Student: The target is a BlaI/MecI/CopY family transcriptional regulator from Eubacteriales.

Target sequence: MAEIQLGVIEARYADMIWAHEPVTSSELVKMTAVEFNWKRTTAHNVLRRLIDKGLFRNENGVVTAVISRDEFYSMQSRQYVEDTFDGSLPAFLAAFMQGGKITADEAEEIRRMIDRAEE

Starting minibinder: SRAQRRELRRLLRRAKRLARRLVDLLESGEGADEAVATMIQLMDVKARFAAVAEAMGGEASPAQRRQLAFLRALMDKLQPTIFRAGPRSGIIQ

This is the structural model for those sequences.
Amino acid sequence: MAEIQLGVIEARYADMIWAHEPVTSSELVKMTAVEFNWKRTTAHNVLRRLIDKGLFRNENGVVTAVISRDEFYSMQSRQYVEDTFDGSLPAFLAAFMQGGKITADEAEEIRRMIDRAEE
Amino acid sequence: SRAQRRELRRLLRRAKRLARRLVDLLESGEGADEAVATMIQLMDVKARFAAVAEAMGGEASPAQRRQLAFLRALMDKLQPTIFRAGPRSGIIQ
């Protein structure tokens, strides 16, 4: 399956479409003008790129998802595991089960680290 | 941009929630499937945070650069800790 990678502005637009689909392209132009300060041509060009990537379809001016948001992020996460762990999810799970338990001291250290991280 | 800063904040909050859940699972030793899924989601959030911060360039504040450093340190802490247990099939090797 071909990888689907999105730039920052493409991802923001995709999230907007997923939140409002089914939605007309005209409505998307209005929404992106307000939310992103995009010109009409930018909204059309980015939408076309998202459609060309296989995420959405436009039928008679109505935009719907071909791949759901959950499916997209599941595909992206699976791709990362394959790149990091040679695509061996069962071996990853096995290592996790054998060495996945941490000591209470380690857990507290990590929790303090998380809590100190300022938002 | 203002939108980028809001997105970084959302991603950081999500990363902290995922990390807390992952620590709970790792300490208990239960829920291996959930722990794997949680780790994958955390890796994704860190990657997205890094991408937004990179797109901001010089607009990224020192605080946001520290947040990215935190995410990197967190991943470094979690990955070696998770996979240090036991030798890798040392019986044959």

Tutor: Every structure and outcome here is a computed prediction, not a measurement.

Student: What happens with D24P in the binder's first helix?

Tutor: It comes out level in the prediction, so the starting design remains the baseline. D24 forms a salt bridge with target R111, whereas proline has no lasting partner. The pose shifts, and binder K77 stops packing against target E109. The D24 bridge seems dispensable, perhaps because binder E27 also pairs with R111.

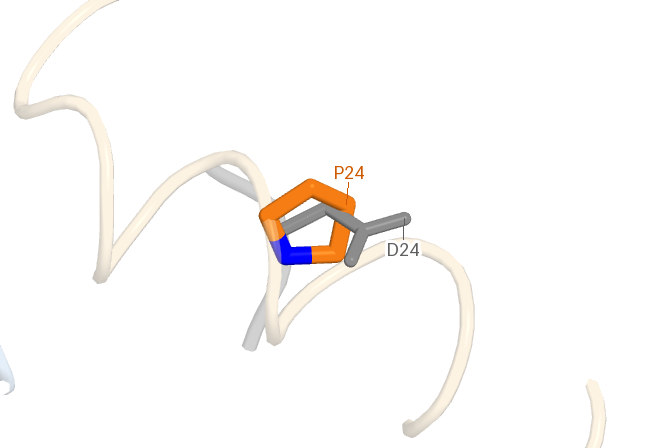
D24P is shown with the old binder laid onto the new pose, the old side chain gray and the new one orange; target residues, blue in these close-ups, are too distant to appear. Here and below, any dashes link polar atoms that lie close in one sampled model; the text follows the consensus of the predictions, so the two can differ.

Student: And F70Y, in the third helix?

Tutor: That substitution is predicted to weaken binding and is dropped. F70 rests against target M113, I114 and A117, a nonpolar patch. Tyrosine adds a hydroxyl that may be costly to bury there, but the variant cannot be placed reliably on the target, so this is only an inference.

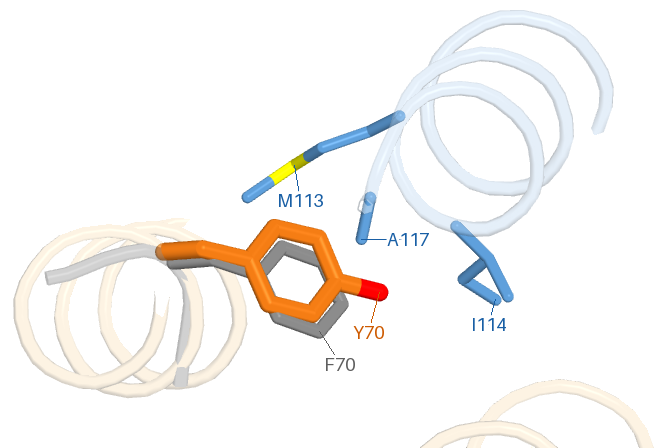
F70Y is laid onto the earlier design's pose, beside target M113, I114 and A117.

Student: What about Q79R+P80K, further along that helix?

Tutor: The pair comes out ahead in the prediction and becomes the baseline. Neither original residue holds a contact with the target. R79 now lies against target L89, while K80 has no regular partner. The binder also settles differently: its V36, M39 and I40 gain packing against target A94, L93 and P90, respectively, while its A35 leaves target F96 and its M43 leaves target F85.

Arginine's long side chain offers packing surface, and removing a proline may let the helix form more regularly. Since the substitutions arrive together, neither can take the credit alone.

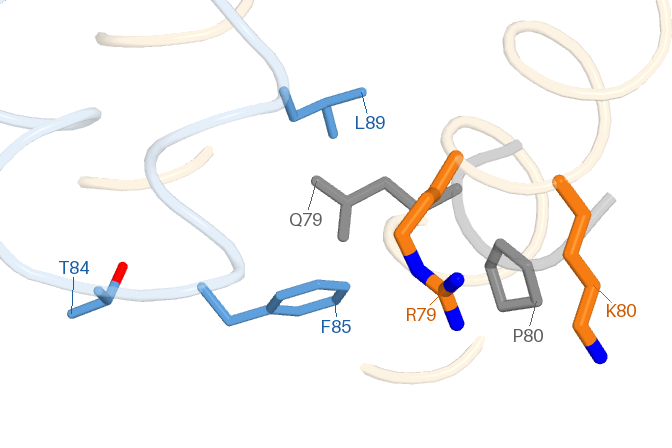
Q79R+P80K is shown with target T84, F85 and L89.

Student: How does I91R fare?

Tutor: Predicted binding is essentially unchanged, and the baseline stays. Position 91 is in the loop at the binder's end, where neither isoleucine nor arginine engages the target, so the added charge apparently has nothing to pair with.

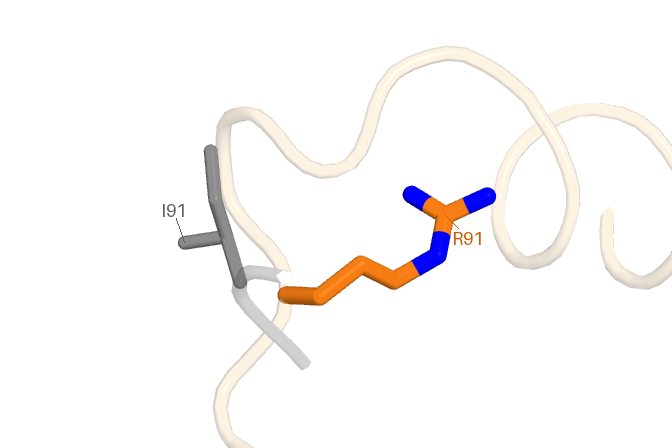
I91R is shown with the old binder laid onto the new pose and no target residue near enough to draw.

Student: And its neighbor, I92Q?

Tutor: This variant also ties in the prediction and is not kept. It exchanges a hydrophobic loop residue for a polar one, but neither maintains contact with the target in this pose.

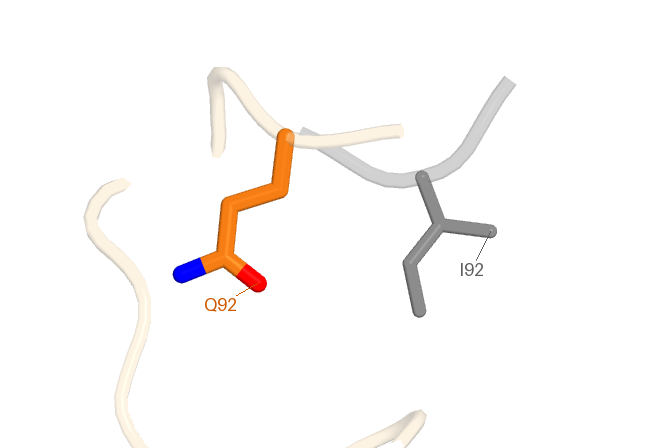
I92Q appears with the old binder superimposed on the new pose and no target residue in range.

Student: What if it is combined, as A37E+I92Q?

Tutor: Again the prediction hardly moves, so the baseline holds. Position 37 is in the binder's second helix, next to the interface residue V36, yet neither alanine nor glutamate there finds a target partner. Nor does Q92. Neighbors in a helix point in different directions, which may explain why the new charge is tolerated.

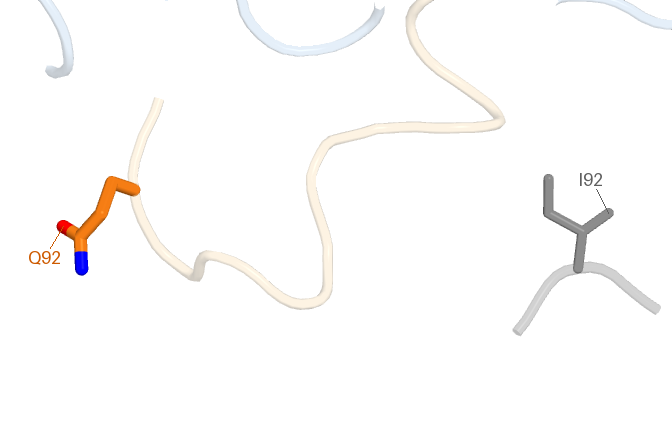
I92Q from A37E+I92Q is shown with the old binder on the new pose and no target residue close enough to draw.

Student: What does A19F+D44E do?

Tutor: It comes out behind in the prediction and is set aside. In the first helix, A19 already fits against target I114, and phenylalanine meets the same residue. Position 44, in the second helix, stays out of the interface either way. Binder L26 and L74 gain packing with target M97 and I114, but binder R13 and K16 lose theirs with target E119, as does binder K77 with target I110.

The larger ring may wedge apart a close fit, although no variant separates its effect from that of D44E.

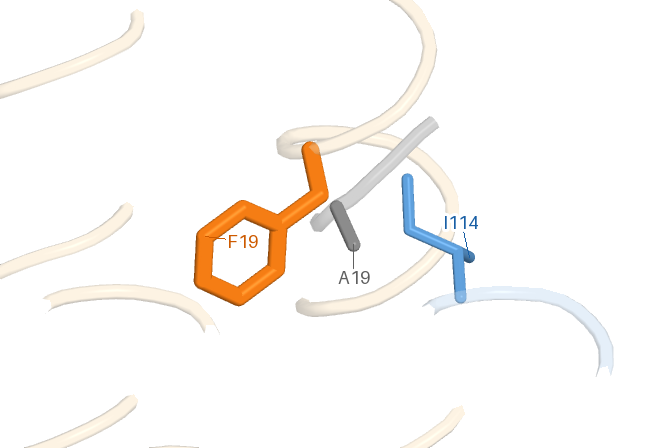
A19F is shown with target I114.

Student: How about E27K+A35W?

Tutor: Weaker binding is predicted, so neither substitution is carried forward. E27, in the first helix, touches target A107 and forms a salt bridge with target R111. Lysine keeps A107 and reaches target A104, but puts a positive charge beside R111. In the second helix, A35 sits against target M97, whereas tryptophan meets target F92, L93 and F96.

The pose moves, and binder L78 gains target I110, while binder R13, V36 and M39 lose packing with target E119, A94 and L93, respectively. Charge repulsion, excess bulk or both could be responsible.

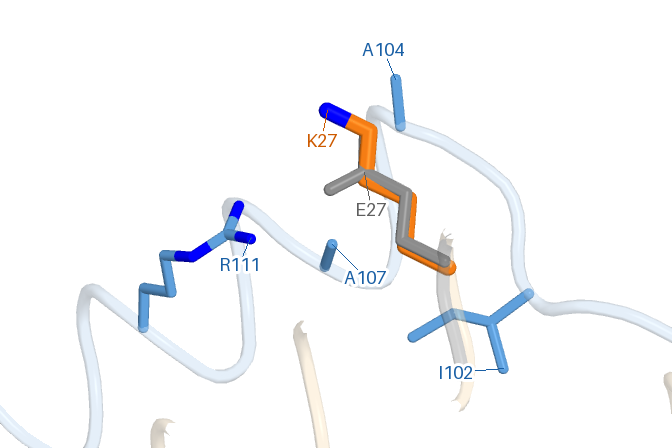
E27K is shown with target I102, A104, A107 and R111, the old binder laid onto the new pose.

Student: What comes of S89N?

Tutor: It makes no appreciable difference to predicted binding, and the baseline stands. Both residues are small and polar, and neither engages the target from this spot late in the third helix.

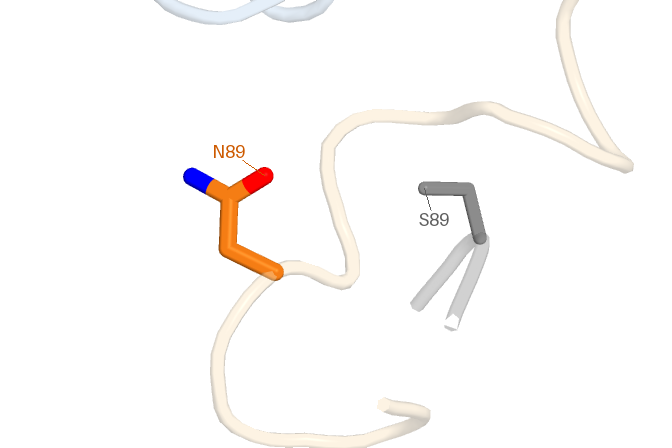
S89N appears with the old binder placed on the new pose and no target residue nearby to draw.

Student: And A63R, early in that helix?

Tutor: The variant finishes even with the baseline in the prediction and is not adopted. Alanine has no stable partner, and arginine only grazes target E118 and E119. Meanwhile, binder R79 loses its packing with target L89. A positive charge suits the target's acidic tail, but such a glancing contact probably adds little.

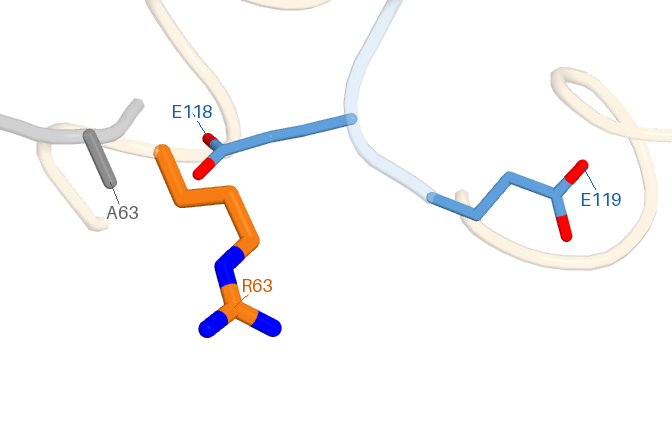
A63R is shown with target E118 and E119.

Student: What is the result for G86M?

Tutor: It is predicted to strengthen binding and becomes the baseline, joining Q79R+P80K. G86, in the third helix, only brushes target F96, while methionine nestles against both F92 and F96. A flexible hydrophobic side chain plausibly covers aromatic surface that glycine cannot, and methionine also favors a helix more than glycine does.

Elsewhere, binder D76 and R79 gain hydrogen bonds to target S74 and S77, and binder E27 gains packing with target A104. Binder F83 gives up its contact with target F92.

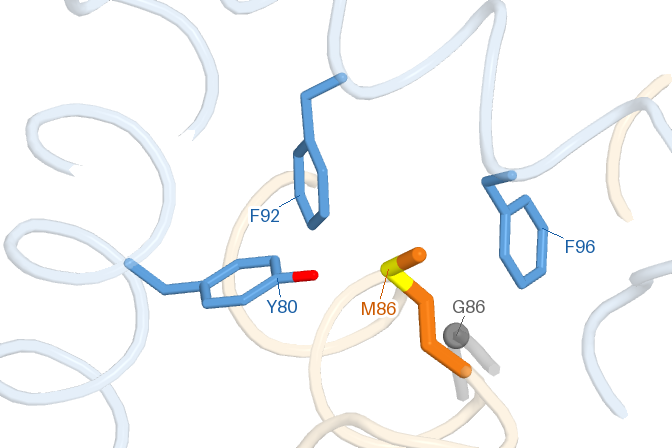
G86M is shown with target Y80, F92 and F96, the old binder laid onto the new pose.

Student: How does A63R+A73R compare with that baseline?

Tutor: The two are about equal in the prediction, so the pair is left out. Unlike alanine, R63 leans against target E118 and hydrogen bonds to the backbone of target E119. Position 73, also in the third helix, only skims target M113 as either alanine or arginine. The new contacts bring no net benefit, possibly because the target's chain end is exposed and mobile.

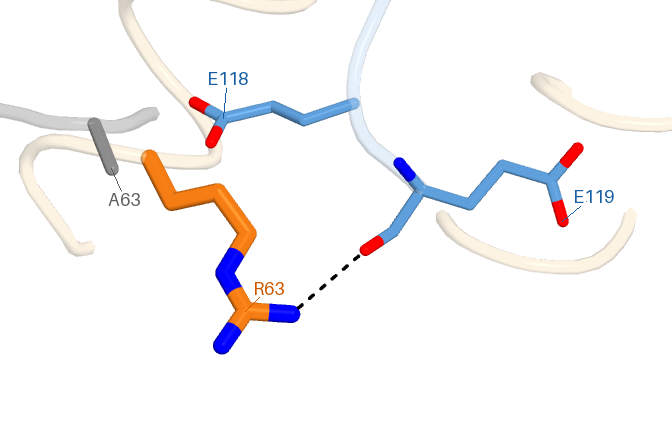
A63R from A63R+A73R is shown with target E118 and E119.

Student: And I40Q+A73R?

Tutor: Predicted binding stays about where it is, and so does the baseline. I40, in the second helix, sits against target P90, and the more polar glutamine makes only a faint contact there. R73 again just skims target M113. In this combination, the looser contact with P90 is tolerated.

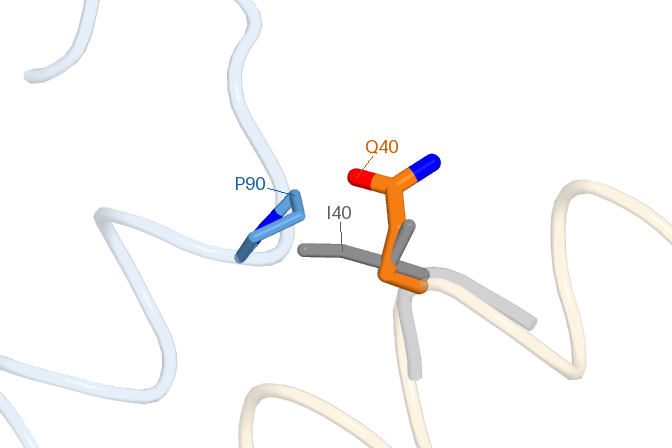
I40Q is shown with target P90.

Student: What about A73R alone?

Tutor: It falls behind in the prediction and is discarded. The marginal contact with target M113 is unchanged. Elsewhere, binder F83 regains target F92, but binder E27 loses target A104, and the hydrogen bonds from binder D76 and R79 to target S74 and S77 disappear.

Those losses may matter, but the contacts at position 73 explain neither this result nor why both pairs containing A73R come out level.

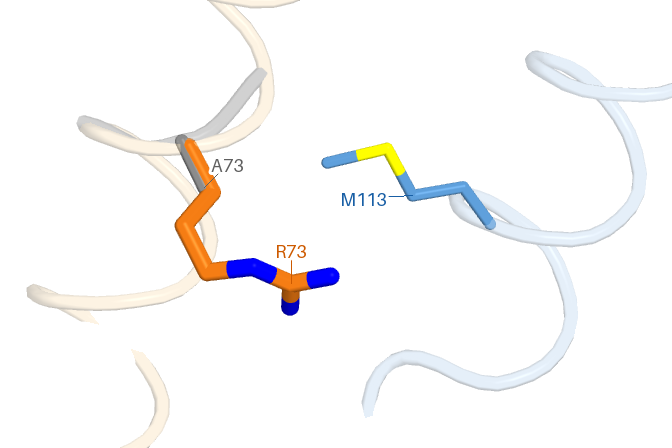
A73R is shown with target M113, the old binder laid onto the new pose.

Student: What does A35V do?

Tutor: This substitution is predicted to weaken binding, so alanine stays. Valine retains alanine's contact with target M97 and adds target L93, but the second helix's packing rearranges. Binder V36 trades target A94 for P90, binder M43 trades target P90 for L89, and binder M39 loses P90. Further away, binder P87 picks up target G99.

A branched side chain may crowd a spot that suits alanine. That would also fit the variant containing A35W, though E27K clouds that comparison.

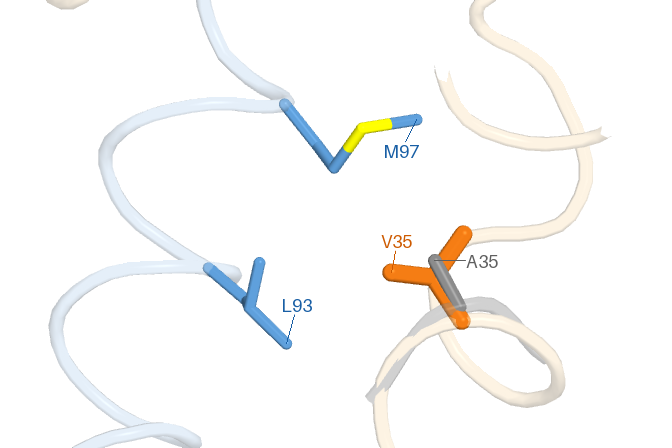
A35V is shown with target L93 and M97.

Student: And P87L?

Tutor: It comes out ahead in the prediction and is kept as the baseline. P87, in the third helix, has no consistent target contact, and leucine only lightly touches target Y73. The clearer gains lie elsewhere: binder R88 forms a salt bridge with target E106, and binder I92 settles against target Y80.

Proline lacks the backbone hydrogen used in helical hydrogen bonds, so replacing it may help this segment position its other side chains.

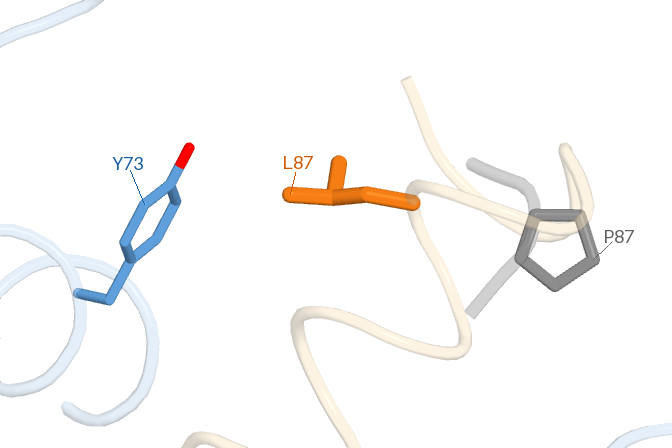
P87L is shown with target Y73, the old binder laid onto the new pose.

Student: Which design is best overall?

Tutor: The one carrying Q79R+P80K+G86M+P87L. It comes out far ahead of the start in the prediction, with a confidently modelled interface.

Its sequence is: SRAQRRELRRLLRRAKRLARRLVDLLESGEGADEAVATMIQLMDVKARFAAVAEAMGGEASPAQRRQLAFLRALMDKLRKTIFRAMLRSGIIQ

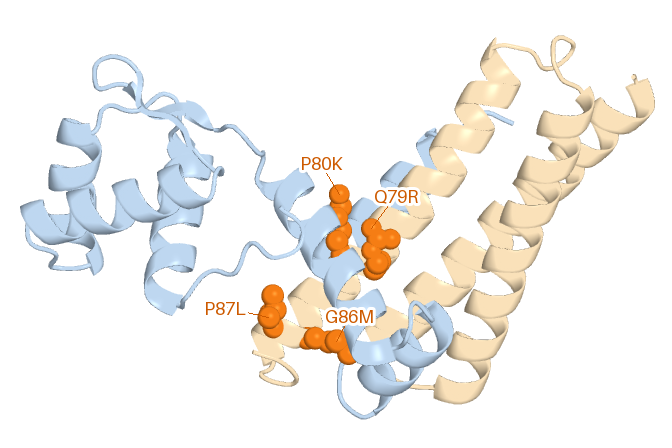
The final complex is shown with the target pale blue, the binder pale orange and the side chains that differ from the start as orange spheres.

Student: So what does this target want from a binder?

Tutor: The predictions favor close hydrophobic packing bordered by complementary charges. Binder A19, V23 and F70 cover the target surface from A107 to A117. Binder L26 meets target F96 and I102, with a backbone hydrogen bond to the latter. Binder A35, V36 and M39 lie along the target's P90 to M97 stretch, and a long nonpolar side chain at binder position 86 suits target F92 and F96.

Around that core, positive binder residues pair with target acids: R13 and K16 with E119, R20 with D115, K77 with E109, K80 with D70, and R88 with E106. Target R111 is met by the binder's acidic D24 and E27, though D24 appears replaceable. The predictions also favor a third helix without prolines at 80 and 87, in which R79 reaches target S77 and L89, and the aromatic F83 lies against target Y73 and Y80.

They disfavor a hydroxyl on binder F70, valine at 35 and A73R by itself. Less certainly, because the evidence comes from paired substitutions, they argue against large rings at binder positions 19 and 35 and a positive charge facing target R111.